# Shaping a minibinder against ribosomal protein S6

An exposed β-sheet asks for several kinds of chemistry at once. Its edge offers backbone hydrogen bonds that depend on geometry, its face carries hydrophobic side chains, and its charged residues are already comfortable in water. This site on 30S ribosomal protein S6 posed that mixed problem to an 87-residue minibinder. All structures and binding outcomes here were predicted by computer, and none came from an assay.

Target sequence: MVFYELFCISRTRLVEANLKDLVKQTSLIVMNKGGVVRNLKPMGEKQLPYRIRKHQEYHVQGYQWLMQFDANPTVVNEINKKLKIDPRVLRHAVIRLGSKLEDVVVSAEKTGTRV

Starting binder: SPARLARARAEAERIIEALRRELGLPPLPYELEAPEDPDDTDGPEPEILFHLVVVPPGSGRPYEVVDAPIQVFAEAVRRFLEAIRAQ

In silico complex, binder last:
């Protein structure tokens, strides 16, 4: 189990029930694979610093929401694939917290040099 | 283009520094990559996906932002700098 945060920007002009369905589908990917959803946080509609082109439309605003969860890294791949193709999703990012150091080490002495 | 990638990297670095200062954190070593998404064919240019790795002093556990487009990068960085600060 690794601790992650998902940050998601959904398109505007979704009926509330449809937005809730997207959030539910995403959280079920976690739970159906033995993960734990710790928190779901709506962050509201916000202007985007850059317009987004998705499915031949330009978007200047989006509904933002956050999911905190524990999961196997393979679950993250499934979330990424789902959200990349979902027409309700404009952009998303996953943040990994508290993972092991084997793959990623940064030295304060030099950039690009491993210990 | 190289110029586009260089501007994107500089923008991401400005975001990291601004948020670090806002949150009162000391300078943190990090690695930042700004590759283009090889699978993005939806627009005239591929999306740039930022990969950020930070190892906070004293914890030894890495934090990562994985493949974040610029529109989500600032919020992703804020959230994980807040998590580092709360350690």
């Amino acid at each position: 189990m690794v601790f992650y945060e998902l940050f998601c920007i959904s398109r505007t002009r979704l009926v509330e029930a449809n937005l809730k369905d997207l959030v539910k589908q995403t959280s079920l990917i976690v739970m159906n694979k033995g993960g734990v959803v710790r928190n779901l946080k709506p962050m509201g509609e916000k202007q985007l610093p850059y317009r987004i082109r998705k499915h031949q439309e330009y978007h200047v605003q989006g509904y933002q929401w956050l999911m905190q969860f524990d999961a196997n890294p393979t679950v993250v791949n499934e979330i990424n694939k789902k959200l990349k193709i979902d027409p309700r999703v404009l952009r998303h990012a996953v943040i990994r917290l508290g993972s092991k150091l084997e793959d990623v080490v940064v030295s304060a002495e030099k950039t690009g040099t491993r210990v | 283009s190289p110029a586009r990638l260089a501007r994107a990297r500089a923008e991401a670095e400005r975001i990291i520094e601004a948020l670090r200062r806002e949150l009162g954190l000391p300078p943190l070593p990090y690695e930042l990559e700004a590759p283009e998404d090889p699978d993005d064919t939806d627009g005239p240019e591929p999306e740039i996906l930022f990969h950020l790795v930070v190892v906070p002093p004293g914890s030894g556990r890495p934090y990562e932002v994985v493949d974040a487009p610029i529109q989500v990068f600032a919020e992703a960085v804020r959230r994980f700098l807040e998590a580092i600060r709360a350690q």

In the starting model, the binder's third strand paired with the target's backbone, joining binder Glu64 to target Arg96 and binder Val66 to target Val94. The following loop and second helix lay across the target's sheet, while acidic loop residues reached target Lys84 and Arg91. Each mutant was made from, and compared with, the best design so far, called the incumbent.

## 1. R61L

R61L left predicted binding about the same. Binder Arg61, in the third strand, had only grazed target Ser99, whereas leucine rested against target Ser99, Lys100 and Leu101. The pose also shifted, and the added contact brought no net benefit, so the starting design remained the incumbent.

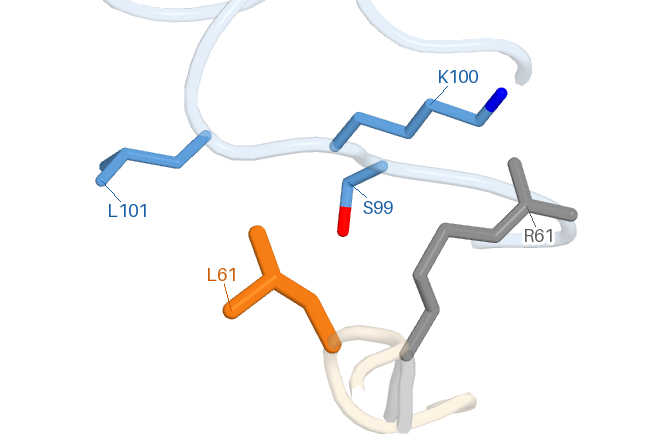
R61L beside target Ser99, Lys100 and Leu101, with the old binder laid onto the new pose, the old side chain gray, the new one orange and target residues blue. Only one of the repeated predictions is pictured each time, with dashes for its possible hydrogen bonds; only those that persist from model to model count as bonds in the text.

## 2. E64Y + R79Q

E64Y + R79Q was a far poorer predicted binder. Binder Glu64 had formed a salt bridge with target Arg96, and binder Arg79, in the second helix, another with target Glu5. Both replacements were uncharged, but the mutant could not be placed reliably, and neither edit could be blamed individually.

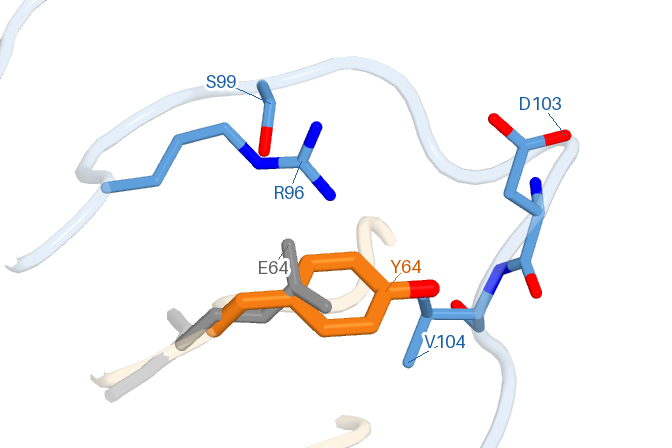
E64Y laid onto the incumbent's pose, near target Arg96, Ser99, Asp103 and Val104.

## 3. G60I + E64W

With G60I + E64W, the modelled interface deteriorated sharply. Binder Gly60 had sat in a loop just within reach of target Leu101, and binder Glu64 had lain against target Arg96. Added bulk at either position may have disturbed the strand, though no dependable pose emerged to show this.

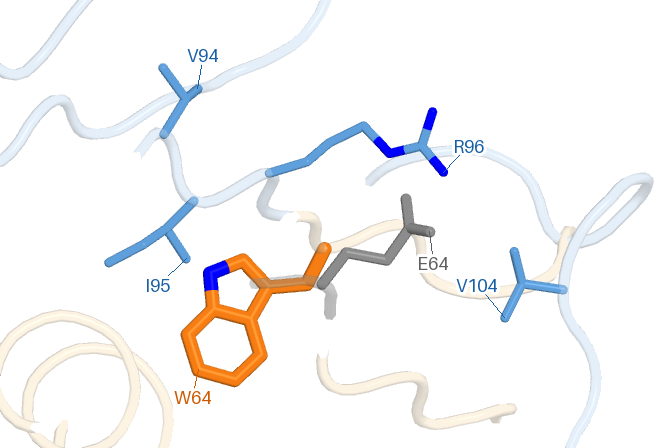
E64W superimposed on the incumbent's pose, with target Val94, Ile95, Arg96 and Val104.

## 4. D67A

D67A gave a poorer predicted binder, with an uncertain pose. Binder Asp67, in the third strand, had made only marginal contact with target His92, so its contacts did not explain the cost of removing the carboxylate.

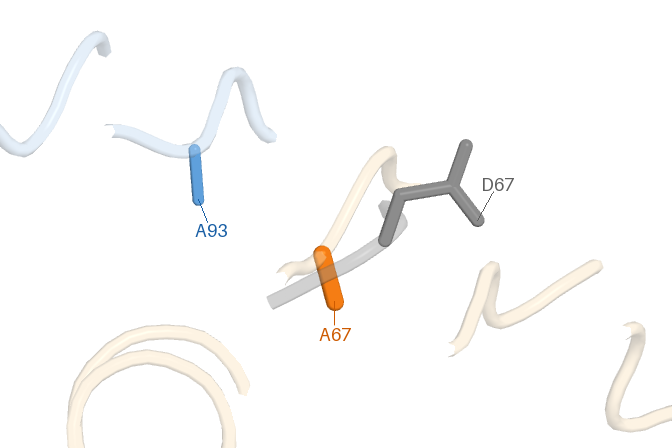
D67A beside target Ala93.

## 5. Y63F + V72K

Y63F + V72K made the modelled interface deteriorate badly, leaving no trustworthy placement. Binder Tyr63 had leaned on target Leu97, while binder Val72, in the loop before the second helix, had nestled among target Phe7, Ile9, Arg91, His92 and Ala93. Pushing a positive charge into that partly hydrophobic pocket seemed more disruptive than removing a hydroxyl, but the pair did not separate the effects.

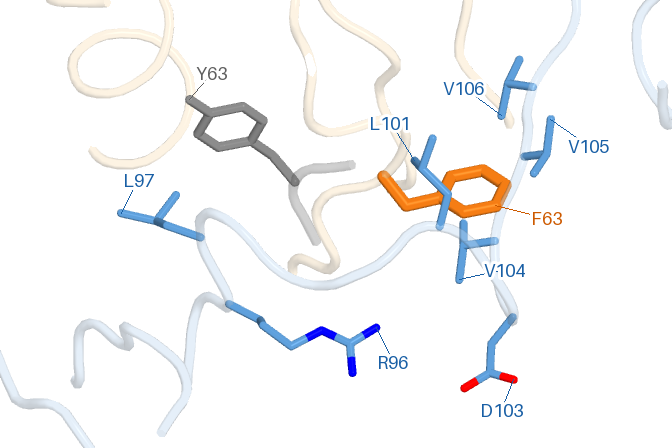
Y63F laid onto the incumbent's pose, with target residues including Arg96, Leu97 and Leu101.

## 6. V65F

V65F was a poorer predicted binder. Binder Val65 had only brushed target Val94, but it sat between the residues that hydrogen-bonded to the target's strand. Swapping a compact, strand-favoring side chain for a large ring may have upset that pairing, although the new pose was too uncertain to tell.

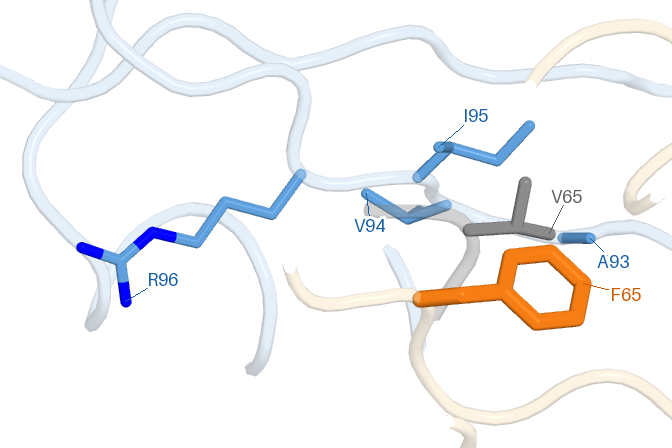
V65F alongside target Ala93, Val94, Ile95 and Arg96.

## 7. V72N

V72N produced a far poorer predicted binder that lacked a reliable pose. This edit isolated the binder valine seated by target Phe7, Ile9 and Ala93. Asparagine is similar in size, but its amide needs hydrogen-bond partners when it leaves water, so the result suggested that the pocket preferred a nonpolar occupant.

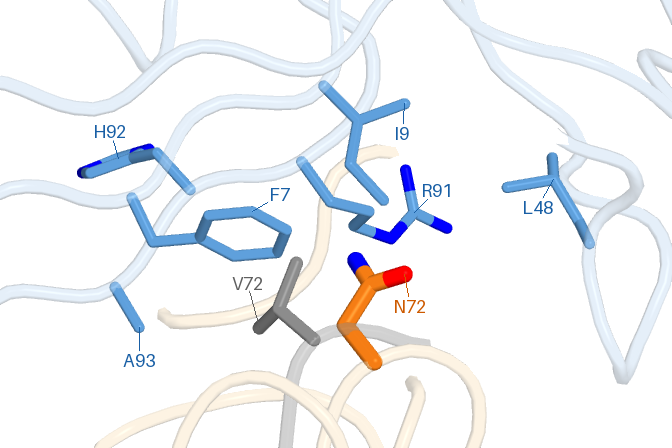
V72N overlaid on the incumbent's pose, among target Phe7, Ile9, Leu48, Arg91, His92 and Ala93.

## 8. P62V + V66L

P62V + V66L produced a far better predicted binder and became the incumbent. Binder Pro62 had hardly engaged the target, whereas valine made backbone hydrogen bonds with target Gly98 and Ser99 and rested against target Leu101. Binder Leu66 kept the backbone bond to target Val94 and added packing there.

Nearby, binder Gly60 and Arg61 gained hydrogen bonds to the backbones of target Leu101 and Gly98, respectively, although binder Ala83 lost contact with target Leu97. Proline lacks a backbone NH and fits poorly into regular sheets, so replacing it plausibly let the pairing extend. Neither edit was tested alone, however.

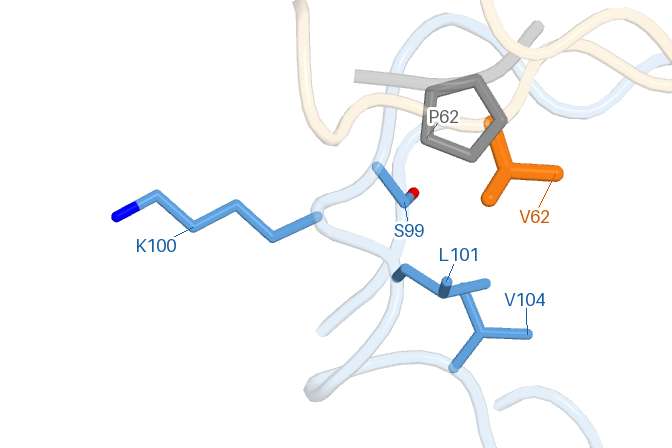
P62V with target Ser99, Lys100, Leu101 and Val104.

## 9. E64M + V72R

The modelled interface deteriorated greatly with E64M + V72R, and the binder's position became uncertain. Methionine could not keep the salt bridge to target Arg96, while arginine brought a long, positive side chain to the pocket bordered by target Arg91. A mismatch there would fit the earlier edits of binder Val72, though both changes may have contributed.

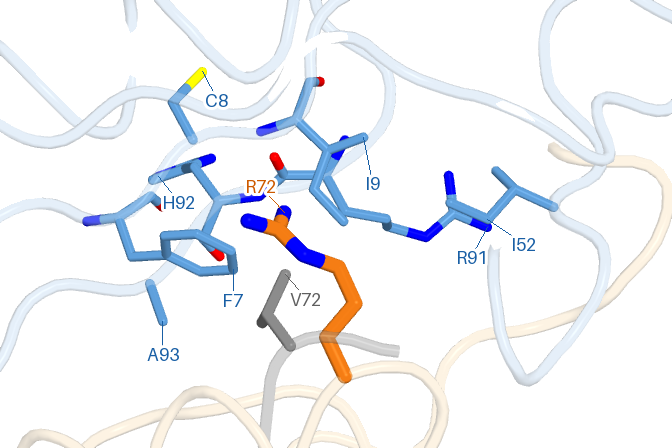
V72R laid onto the incumbent's pose, with target residues including Phe7, Ile9 and Arg91.

## 10. D40G + G60N

With D40G + G60N, the modelled interface improved, and both loop edits were carried forward. Binder position 40 had no lasting target contact before or after, and binder Asn60 retained glycine's backbone bond to target Leu101. Elsewhere, binder Leu66 met target Val115, and binder Asp67 formed a salt bridge with target Arg114. The edited residues' own contacts did not explain the gain, which may have been indirect.

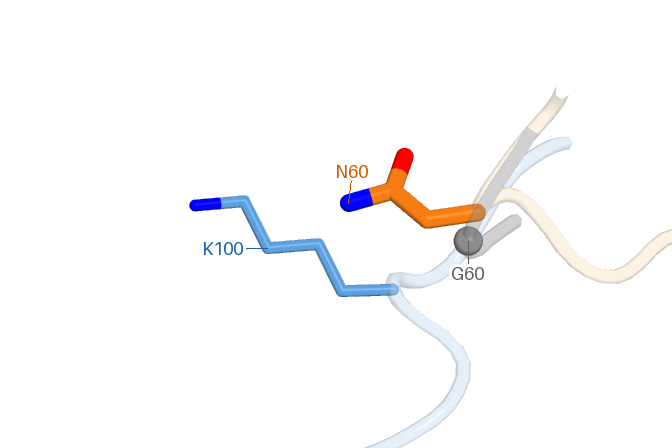
G60N beside target Lys100.

## 11. R61V

R61V yielded a poorer predicted binder. In this incumbent, binder Arg61 hydrogen-bonded to the backbone of target Gly98 and lay against both that residue and target Lys100. Valine kept only the packing with the glycine, and binder Leu66 lost contact with target Arg114. Leucine had been tolerated at position 61 before the arginine made these contacts, so the value of arginine may have depended on the extended strand pairing.

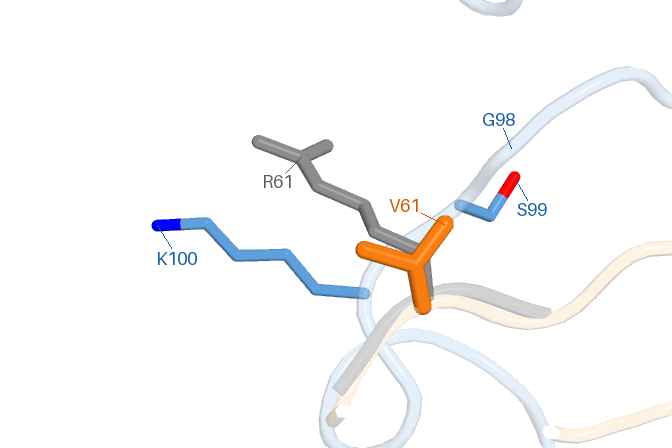
R61V next to target Gly98, Ser99 and Lys100.

## 12. P35E

P35E made no appreciable difference to predicted binding and was not kept. Binder Pro35, in a loop, had skimmed target Arg114, and glutamate formed salt bridges with target Lys110 and Arg114. Such pairs must compete with hydration, which may be why they added so little.

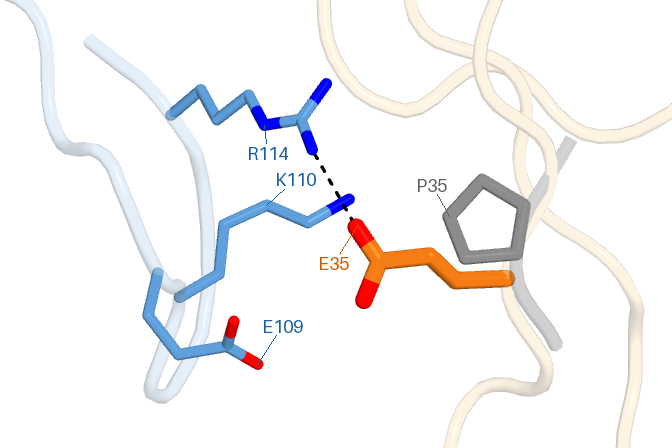
P35E near target Glu109, Lys110 and Arg114.

## 13. F80M

F80M gave a better predicted binder and took over as the incumbent. In the binder's second helix, methionine lay against target Ile95 just as phenylalanine had. Meanwhile, binder Glu33 lost a salt bridge to target Arg114, and binder Leu66 lost contact with target Arg114 and Val115. The flexible methionine may have fitted more comfortably than a rigid ring, but the contacts did not account for the improvement.

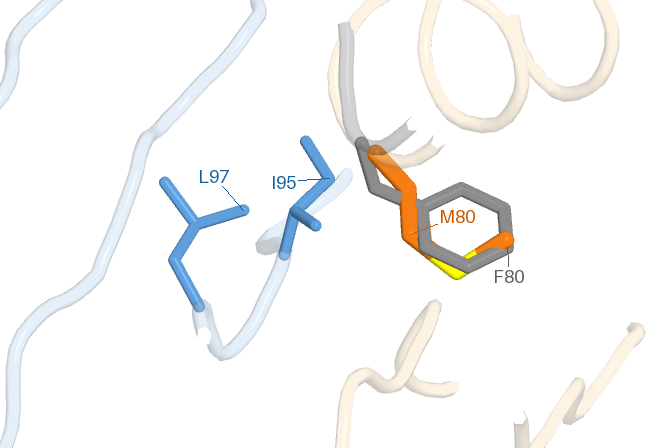
F80M with target Ile95 and Leu97.

## 14. E47I + E64I

E47I + E64I was a much poorer predicted binder, without a credible pose. Binder Glu47, in a loop, had paired with target Arg91, as binder Glu64 had with target Arg96. Isoleucines could supply neither salt bridge, but the contributions of each position, and of charge versus shape, remained unresolved.

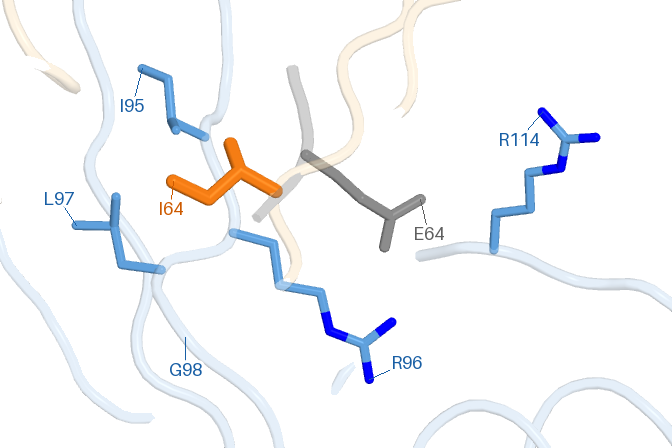
E64I superimposed on the incumbent's pose, near target Ile95, Arg96, Leu97, Gly98 and Arg114.

## 15. H51P + E75A

H51P + E75A caused the modelled interface to deteriorate severely. Binder His51, in the second strand, had hydrogen-bonded to target Arg114, and binder Glu75, in the second helix, had pressed against target Phe7. Proline could have distorted the strand, and alanine could have fallen short of the ring. With no secure placement, both remained possibilities.

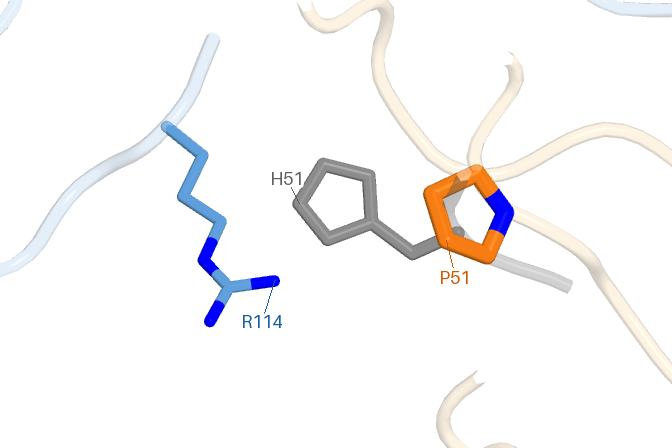
H51P laid onto the incumbent's pose beside target Arg114.

## 16. D42E + V72F

D42E + V72F came out as a far poorer predicted binder. Binder Phe72 kept valine's neighbors and also reached target Cys8 and Gln64. In its loop, binder Glu42 retained a hydrogen bond to the backbone of target His55, lost the one to target Gln56, and picked up target Arg53 and Lys54.

Elsewhere, packing disappeared between binder Gln71 and target Arg91, and between binder Arg61 and target Lys100. An oversized ring may have displaced its surroundings, though the loop edit could also have been responsible.

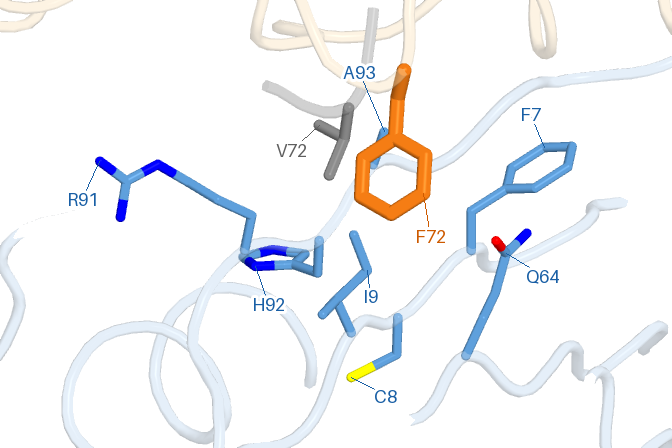
V72F among target Phe7, Cys8, Ile9, Gln64, Arg91, His92 and Ala93.

## 17. G43D

After G43D, predicted binding was essentially unchanged, and the incumbent stayed. Binder Gly43, in a loop, had been in faint contact with target Arg53, whereas aspartate formed a salt bridge with target Arg91. That arginine already had binder Glu47 as a partner, perhaps leaving little for another acid to contribute.

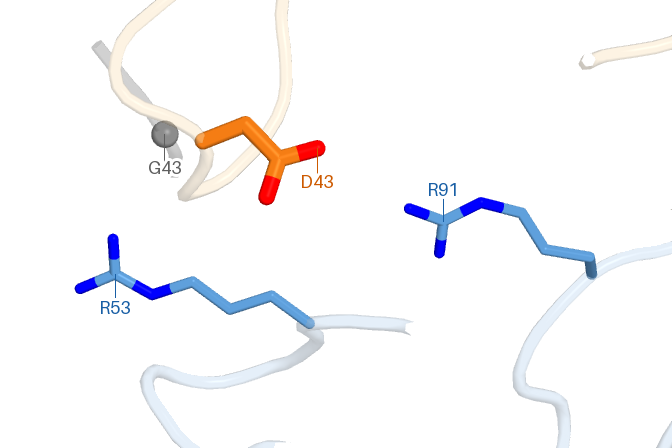
G43D with target Arg53 and Arg91.

## 18. E64K + I70N

E64K + I70N was about level with the incumbent as a predicted binder and was not adopted. Binder Lys64 kept the backbone bond and packing with target Arg96, but exchanged the salt bridge for a close like charge. It also hydrogen-bonded to target Lys110, Thr111 and Thr113. Binder Asn70 gave up the loop's packing against target Tyr50, which also lost its hydrogen bond to binder Glu11. The new contacts may have offset these losses, and the salt bridge at position 64 was dispensable in this setting.

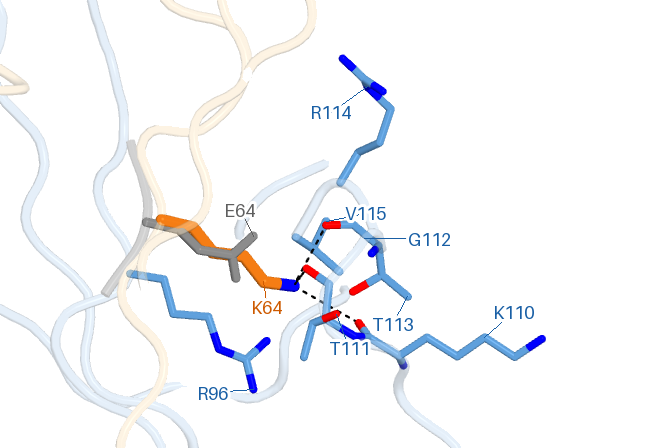
E64K with target Arg96 and the stretch from Lys110 to Val115.

## What the predictions favor

The best design overall was mutant 13, carrying D40G + G60N + P62V + V66L + F80M. It was a far better predicted binder than the start, and its interface was modelled with confidence.

Final binder: SPARLARARAEAERIIEALRRELGLPPLPYELEAPEDPDGTDGPEPEILFHLVVVPPGSNRVYEVLDAPIQVFAEAVRRMLEAIRAQ

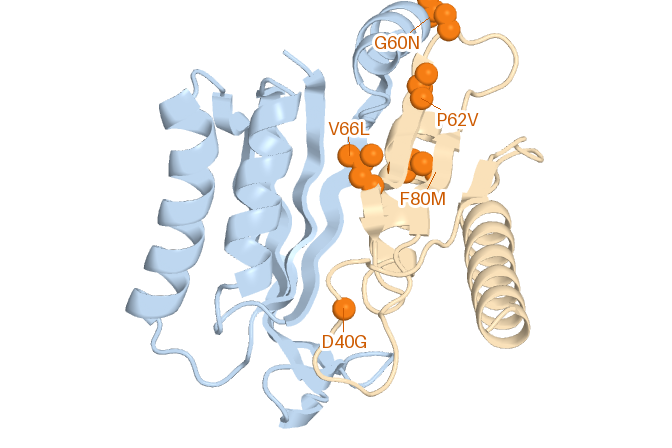
The whole final complex, with the target pale blue, the binder pale orange and side chains that differ from the start as orange spheres.

The predictions favor a binder whose positions 60 to 66 pair with the target's backbone from Val94 to Leu101. The large gain came with valine replacing proline at 62 together with leucine at 66. With that pairing in place, arginine was preferred to valine at 61. In the starting design, phenylalanine at 65 and alanine at 67 were both unfavorable.

On the sheet's face, they favor a compact hydrophobic residue at binder position 72, seated by target Phe7, Ile9 and Ala93. Every mutant with a polar, charged or aromatic replacement fared far worse, although only asparagine was tested alone. Against target Ile95, methionine suited binder position 80 better than phenylalanine.

Around this core, the best model kept binder Glu47 against target Arg91, binder Glu64 against target Arg96, and binder Arg79 against target Glu5. These residues, like binder His51 and Glu75, were only changed in pairs of edits, so keeping them is a cautious choice. Extra salt bridges from binder positions 35 and 43 brought no clear benefit. For this target, the predictions put extended backbone pairing and well-sized hydrophobic side chains ahead of added peripheral charge.